Researcher: The target is an SCP2 domain-containing protein from Hyphomicrobiales, with this sequence: MTPSPDATDDAVTRAFAGLPALLDEAPRLVARGRLLDCDCLIGPMARPFHAAIRAGRIVELAPSPVLMRSWRFSYRATPQAWSAYWQAEPKPGWHDLLALTKRGEAVLEGDLHPFMAHLQYFKDLLALPRQHFAAAVS

The starting minibinder is: SMYLEELYRLIENGDYKGLDAKFKEVVKVLSKEELFELFVDVAAKYPNPYIDEAGSEYMKLAQ

The predicted pose of the binder on its target:
């Protein structure tokens, strides 16, 4: 049984909302980002979150609308792309943040320096929901 | 680009010393935007934590 598009969007939104708690439980990942201070947009294409990252921790995560908030870069992807990315064994082309952009399923925009200078940190951060997501929506 | 094809060849051959040397070269000769586009293409084709970390270190040197 395939979940409805609205159910997928809701599950993806919930996964992002839980991201600060998941990151706080990953002290090695936090430590790898200790020199990273960055405001960014991350999330579903239509309703991203504004994340304030300080010393590798998400100190504030604000849901859309994100008007009047400044940010350095934005990484947004369709709910379907996030669902595929968070499978325990993602298919090739759906397994990597930059592969998603090449497929047209994600948009990376803005000042890309903090993202590319800390690429593996962001890949590991945005993969954190993989731990539980497939079990929650299968 | 000629740099992109050479980077792909170095990665596929497992020539990581050559890869490091090529990254050092491109940082000196490419603009910031050209470097980002190059690294995005490499990272998209060869998702690998070592390549990601190496490229990120060179992106930090690009100003």
């Amino acid at each position: 049984m395939t979940p409805s598009p609205d159910a997928t969007d809701d599950a993806v939104t919930r996964a992002f909302a839980g991201l600060p708690a998941l990151l706080d439980e990953a002290p090695r990942l936090v430590a790898r980002g200790r020199l990273l201070d960055c405001d960014c947009l991350i999330g579903p294409m239509a309703r991203p979150f504004h994340a304030a990252i300080r010393a590798g921790r998400i100190v504030e995560l604000a849901p859309s609308p994100v008007l009047m908030r400044s940010w350095r870069f934005s990484y947004r992807a369709t709910p379907q792309a996030w669902s595929a990315y968070w499978q325990a064994e993602p298919k090739p082309g759906w397994h990597d943040l930059l592969a998603l952009t090449k497929r047209g399923e994600a948009v990376l925009e803005g000042d890309l320096h903090p993202f590319m200078a800390h690429l593996q940190y962001f890949k590991d951060l945005l993969a954190l929901p993989r731990q539980h997501f497939a079990a929650a929506v299968s | 680009s000629m740099y992109l094809e050479e980077l792909y060849r170095l990665i596929e051959n497992g020539d990581y010393k050559g890869l490091d040397a090529k990254f050092k070269e491109v940082v000196k000769v490419l603009s910031k935007e050209e470097l980002f586009e190059l690294f995005v293409d490499v990272a998209a084709k060869y998702p690998n934590p070592y390549i990601d970390e190496a490229g990120s270190e060179y992106m930090k040197l690009a100003q």

Modeller: All structures and outcomes here come from computation rather than experimental measurement.

Researcher: What happens with Lys60Thr, in the binder's fourth helix?

Modeller: It is expected to hurt. Lys60 rests against the target's Ala117, and the mutant cannot be placed reliably on the target. A short, branched threonine may lack lysine's reach, and it is less suited to a helix.

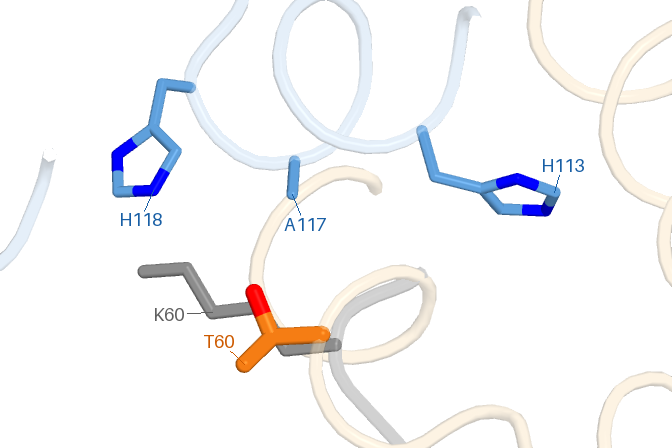
Lys60Thr near the target's His113, Ala117 and His118, with the old side chain in gray, the new one in orange and target residues in blue. Here and below, any dashes link polar atoms that lie close in one sampled model; the text counts only contacts that most of the models share.

Researcher: And Asp52Glu, in the same helix?

Modeller: That is predicted to diminish binding sharply. Asp52 lies against the target's Leu119 and Gln120 and forms a salt bridge with its Lys123. Glutamate keeps the charge, yet no dependable complex emerges, so the extra length may be the problem.

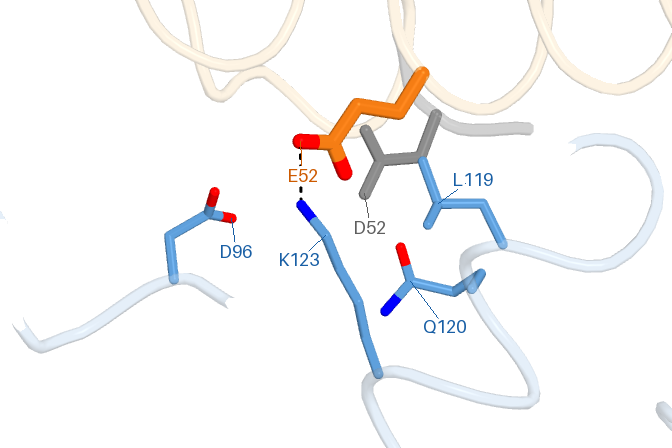
Asp52Glu with the target's Asp96, Leu119, Gln120 and Lys123.

Researcher: How does Ala44Lys fare, in the third helix?

Modeller: It comes out far behind in the prediction. Ala44 tucks against the target's Leu98 and Lys102. The mutant's placement is uncertain, but a long, positive side chain would plausibly crowd that spot and repel Lys102.

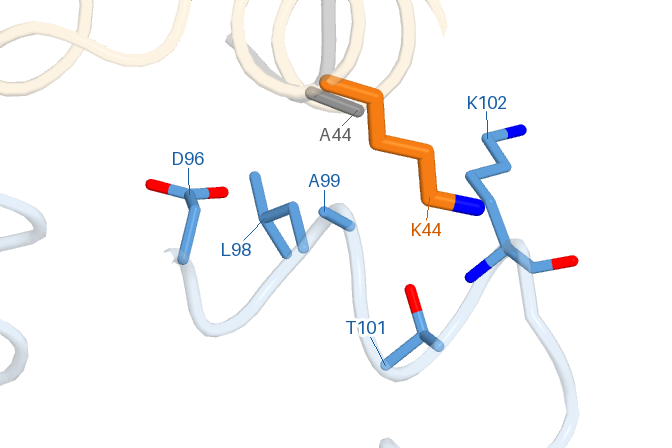
Ala44Lys laid onto the earlier design's pose, by the target's Leu98, Ala99, Thr101 and Lys102.

Researcher: What about Phe36Glu, also in the third helix?

Modeller: It is predicted to boost binding greatly, and this mutant becomes the baseline. Phe36 touches the target's Leu112, His113 and Met116. Glutamate keeps Leu112 and His113 but sits near the like-charged Asp111, normally a drawback. Meanwhile, the binder's Lys32 gains a salt bridge to Asp111. That may contribute, though the contacts do not fully explain the gain.

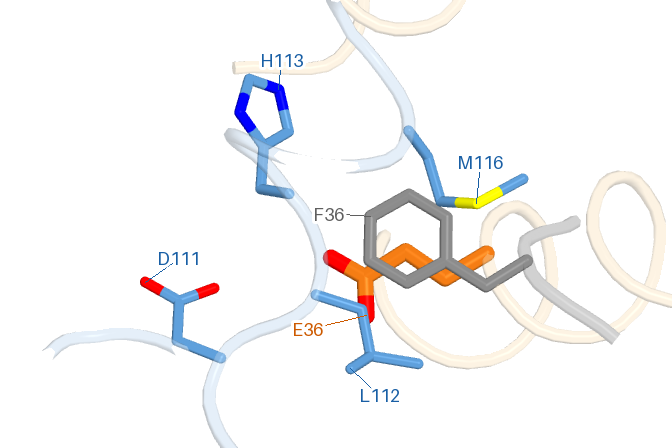
Phe36Glu with the target's Asp111, Leu112, His113 and Met116.

Researcher: Suppose Glu36Val, Pro47Lys and Glu53His come together?

Modeller: The combination is predicted to be strongly deleterious, and it yields no trustworthy complex. Besides replacing the new glutamate, it removes a loop proline that touches the target's Asp96, and the fourth-helix acid that pairs with the target's Arg32 and contacts Gln120. No single edit can be blamed.

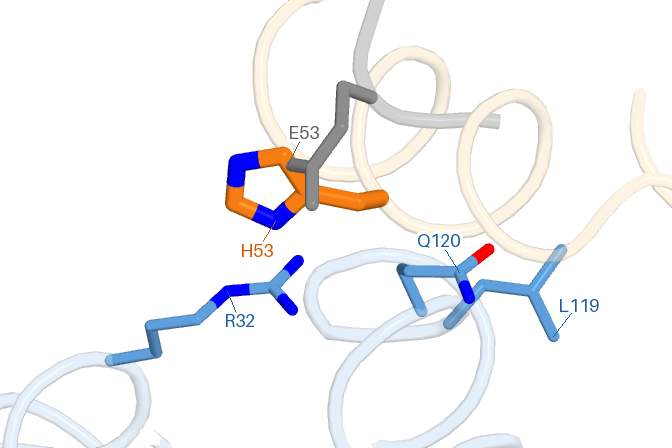
Glu53His laid onto the earlier design's pose, with the target's Arg32, Leu119 and Gln120.

Researcher: What does Pro49Lys do?

Modeller: It is expected to hurt badly. Pro49 sits near the start of the fourth helix, against the target's Gln120. With lysine, the binding arrangement becomes uncertain. Proline's rigid ring may help shape the beginning of that helix.

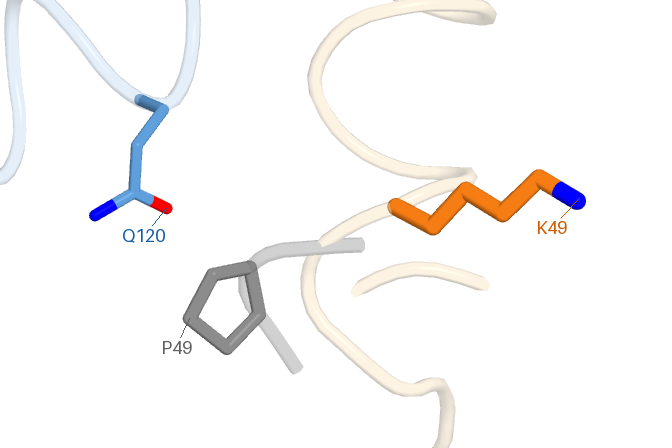
Pro49Lys laid onto the earlier design's pose, beside the target's Gln120.

Researcher: How about Val40Met with Asp52Ser and Glu57Lys?

Modeller: That mutant comes out ahead in the prediction and is the new baseline. In the third helix, Val40 reaches only the target's Met116, while the longer methionine also meets Leu98 and Leu108, a hydrophobic patch that suits it. Ser52 trades the salt bridge for hydrogen bonds to the target's Gln120 and Lys123, staying against Leu119. Binder position 57 has no lasting target contact either way, and Lys60 gains a hydrogen bond to the backbone of the target's Ala117. The credit belongs to the edits as a set.

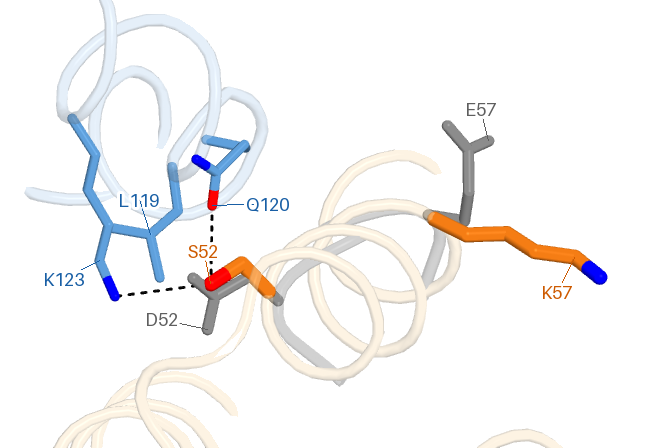
Asp52Ser and Glu57Lys, with the target's Leu119, Gln120 and Lys123.

Researcher: And Glu33Lys, Glu36Phe and Met40Val together?

Modeller: They are predicted to diminish binding. Restoring Phe36 removes the like-charge pairing with the target's Asp111 and brings contact with Leu112 and His113. Val40 retreats to the target's Met116, giving up Leu98 and Leu108. Binder position 33, in the same helix, has no persistent contact, so the reversions are the likelier cause.

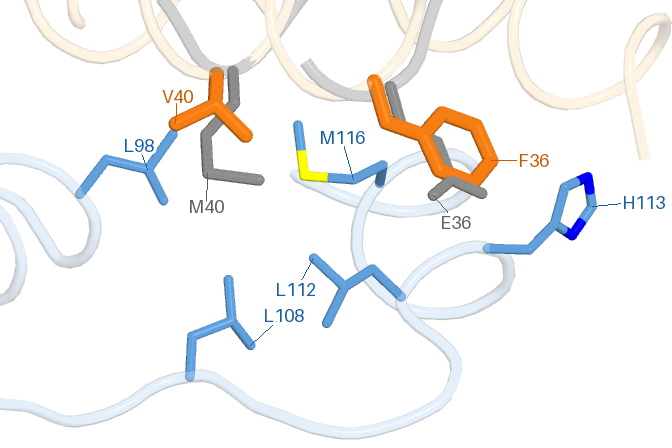
Met40Val and Glu36Phe with the target's Leu98, Leu108, Leu112, His113 and Met116.

Researcher: What is the outlook for Glu36Asp, Phe39Leu and Ala44Leu?

Modeller: The mutant falls far behind in the prediction. Asp36 touches the target's Leu112, His113 and Met116 and hydrogen-bonds to the His113 backbone, while Leu44 adds the target's Ala99. However, Phe39, in the third helix, spans the target's Met116 and Leu119, and leucine keeps only Met116. The binder's Lys60 also loses its bond to Ala117 and touches the target's His118. The added contacts may reflect a shifted, poorer fit.

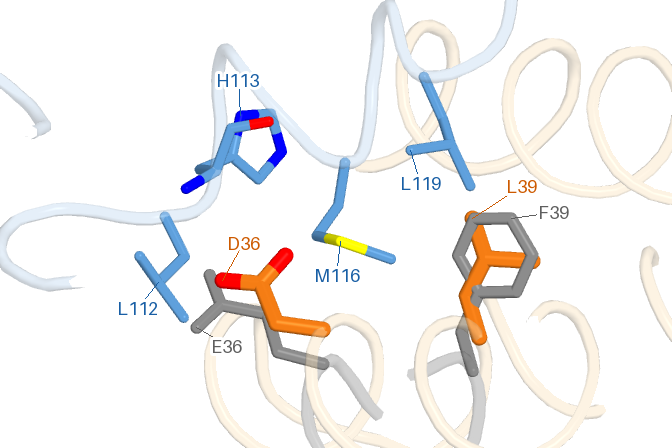
Glu36Asp and Phe39Leu with the target's Leu112, His113, Met116 and Leu119.

Researcher: What about Leu7Met, in the first helix?

Modeller: It is expected to help, and it joins the baseline. Neither side chain makes sustained contact with the target, and the binder's Ser52 loses its hydrogen bond to the target's Lys123. The contacts do not explain this result, although an effect on the binder's own packing is possible.

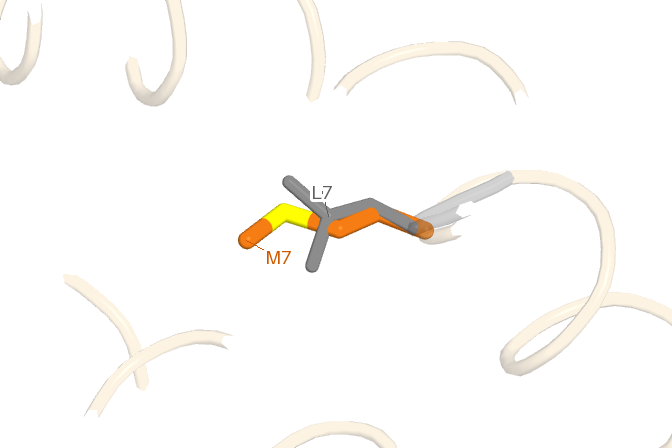
Leu7Met, with no target residue close enough to be drawn.

Researcher: How do Phe39Tyr, Ser52Ile and Gln63Arg fare together?

Modeller: They are predicted to be highly deleterious, leaving no credible placement. Tyrosine adds a hydroxyl to a ring that meets the target's hydrophobic Met116 and Leu119, and isoleucine cannot make serine's hydrogen bond to Gln120. The binder's terminal Gln63 only grazes the target's His113. The first two edits look more suspect, but neither is isolated.

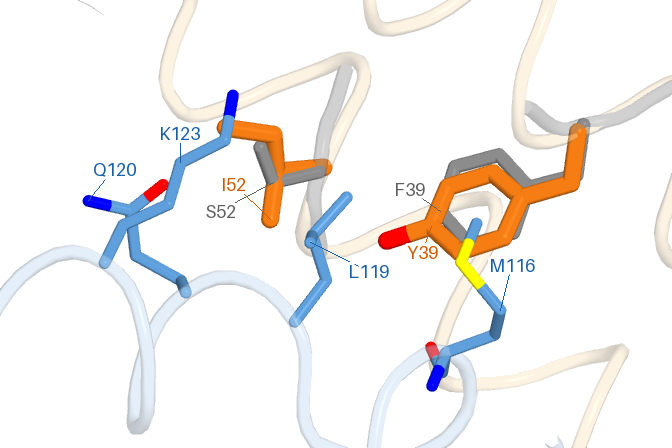
Ser52Ile and Phe39Tyr laid onto the earlier design's pose, with the target's Met116, Leu119, Gln120 and Lys123.

Researcher: What does Pro49Lys do on the present baseline?

Modeller: Again, it is predicted to diminish binding severely. This time the complex can be interpreted: lysine still touches the target's Gln120 but brings its positive charge near the target's Arg32, and the binder's Glu53 loses contact with Gln120. Repulsion may therefore compound the loss of proline's rigidity.

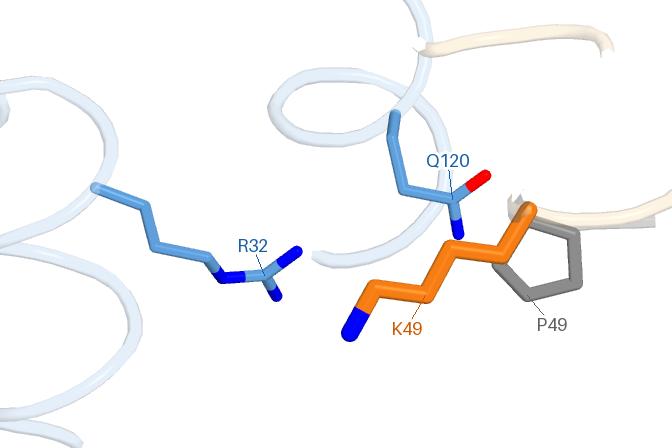
Pro49Lys with the target's Arg32 and Gln120.

Researcher: And Glu33Lys alone?

Modeller: It is predicted to be neutral, so the baseline keeps Glu33. Neither residue engages the target consistently. This supports the inference that the reversions at binder positions 36 and 40 caused the earlier setback.

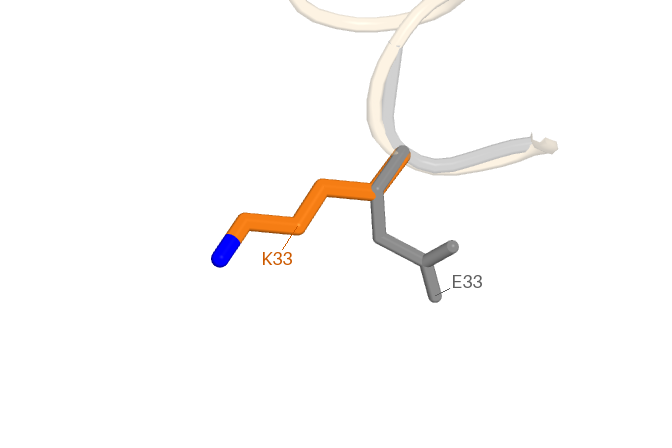
Glu33Lys, with no target residue near enough to be shown.

Researcher: What happens with Glu53Val?

Modeller: It is expected to hurt a great deal, and the mutant finds no convincing position on the target. Valine cannot replace Glu53's salt bridge to the target's Arg32 and may fall short of Gln120. That suggests the acid matters, consistent with the earlier mutant containing Glu53His.

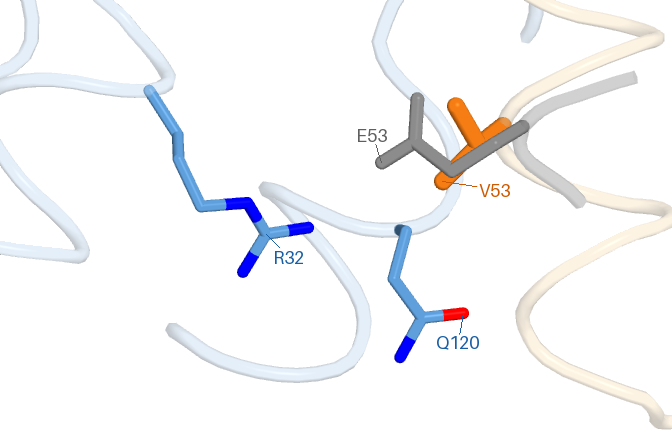
Glu53Val laid onto the earlier design's pose, with the target's Arg32 and Gln120.

Researcher: How about Glu36Ala?

Modeller: It comes out behind in the prediction. Alanine removes the like-charge pairing with the target's Asp111 and only brushes Leu112 and Met116. The binder's Met40 gains contact with Leu112, and its Met59 with the target's His113. Glutamate thus seems to offer more than the absence of phenylalanine's bulk, though the contacts do not show what.

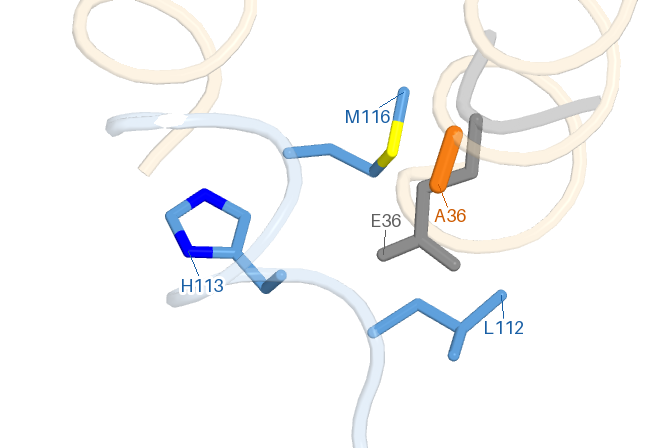
Glu36Ala with the target's Leu112, His113 and Met116.

Researcher: What about Phe39Tyr, Asp41Asn and Ser56Ile?

Modeller: Together they are predicted to diminish binding drastically, with no reliable complex. Besides adding the hydroxyl at binder position 39, they neutralize Asp41, which forms a salt bridge from the third helix to the target's Lys102. They also remove Ser56, in the fourth helix, which hydrogen-bonds to the backbone of the target's Met116, Ala117 and Leu119. A bulky isoleucine has no hydroxyl to offer there. Any of these edits could be responsible.

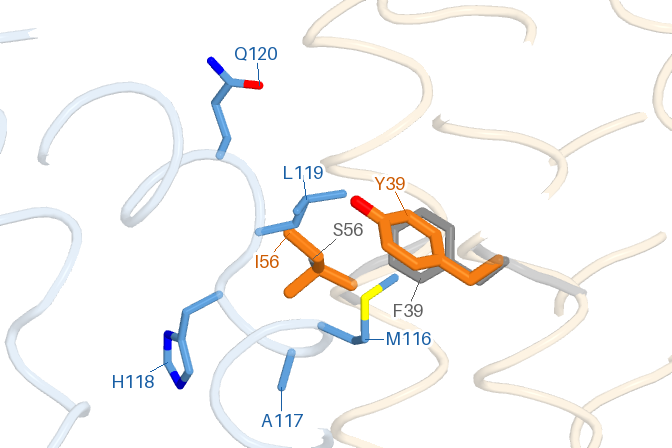
Ser56Ile and Phe39Tyr laid onto the earlier design's pose, with the target's Met116, Ala117, His118, Leu119 and Gln120.

Researcher: And Glu36Asp with Phe39Val and Ala44Val?

Modeller: That mutant is predicted to be very deleterious. Asp36 touches the target's Leu112 and Val44 meets both Leu98 and Lys102, but Val39 loses Leu119 and scarcely reaches Met116. Along the binder's fourth helix, hydrogen bonds disappear from Ser52 to the target's Gln120, from Ser56 to the Leu119 backbone, and from Met59 to the His113 backbone. The edits may jointly unseat that helix.

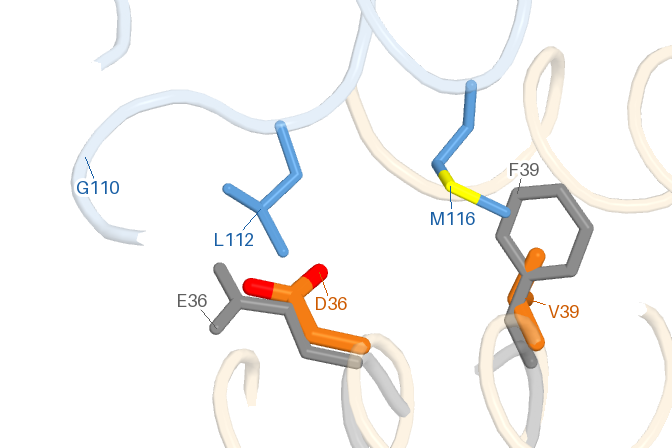
Glu36Asp and Phe39Val, with the old binder laid onto the new pose, beside the target's Gly110, Leu112 and Met116.

Researcher: Which design is best overall?

Modeller: The one carrying Leu7Met, Phe36Glu, Val40Met, Asp52Ser and Glu57Lys. It comes out far ahead of the start in the prediction, with a confidently modelled interface. Its sequence is: SMYLEEMYRLIENGDYKGLDAKFKEVVKVLSKEELEELFMDVAAKYPNPYISEAGSKYMKLAQ

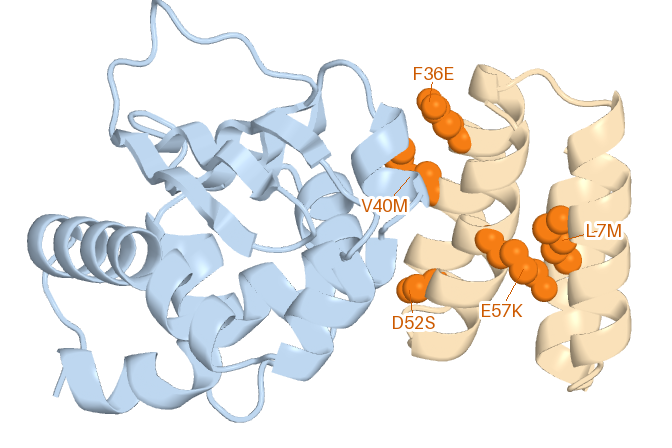
The whole final complex, with the target in pale blue, the binder in pale orange and the side chains that differ from the start as orange spheres.

Researcher: What does this target want from a binder?

Modeller: The predictions favor a hydrophobic center, with the binder's Phe39, Met40 and Met59 covering the target's Met116 and the nearby Leu98, Ala117 and Leu119. Around it, the binder's Lys32, Asp41 and Glu53 pair with the target's Asp111, Lys102 and Arg32, respectively.

On the binder, they also favor small polar residues at 52 and 56 for hydrogen bonding, alanine at 44, proline at 49 and lysine at 60. Glutamate at 36 and methionine at 7 are preferred for reasons the contacts leave unclear. The evidence at 39, 40, 41 and 56 comes only from combined edits, and the roles of Lys32 and Met59 rest on modelled contacts alone.

The predictions argue against lysine at 44 or 49, near the target's positive charges, and against lengthening the acid at 52, losing the acid at 53 or, more tentatively, replacing the phenylalanine at 39.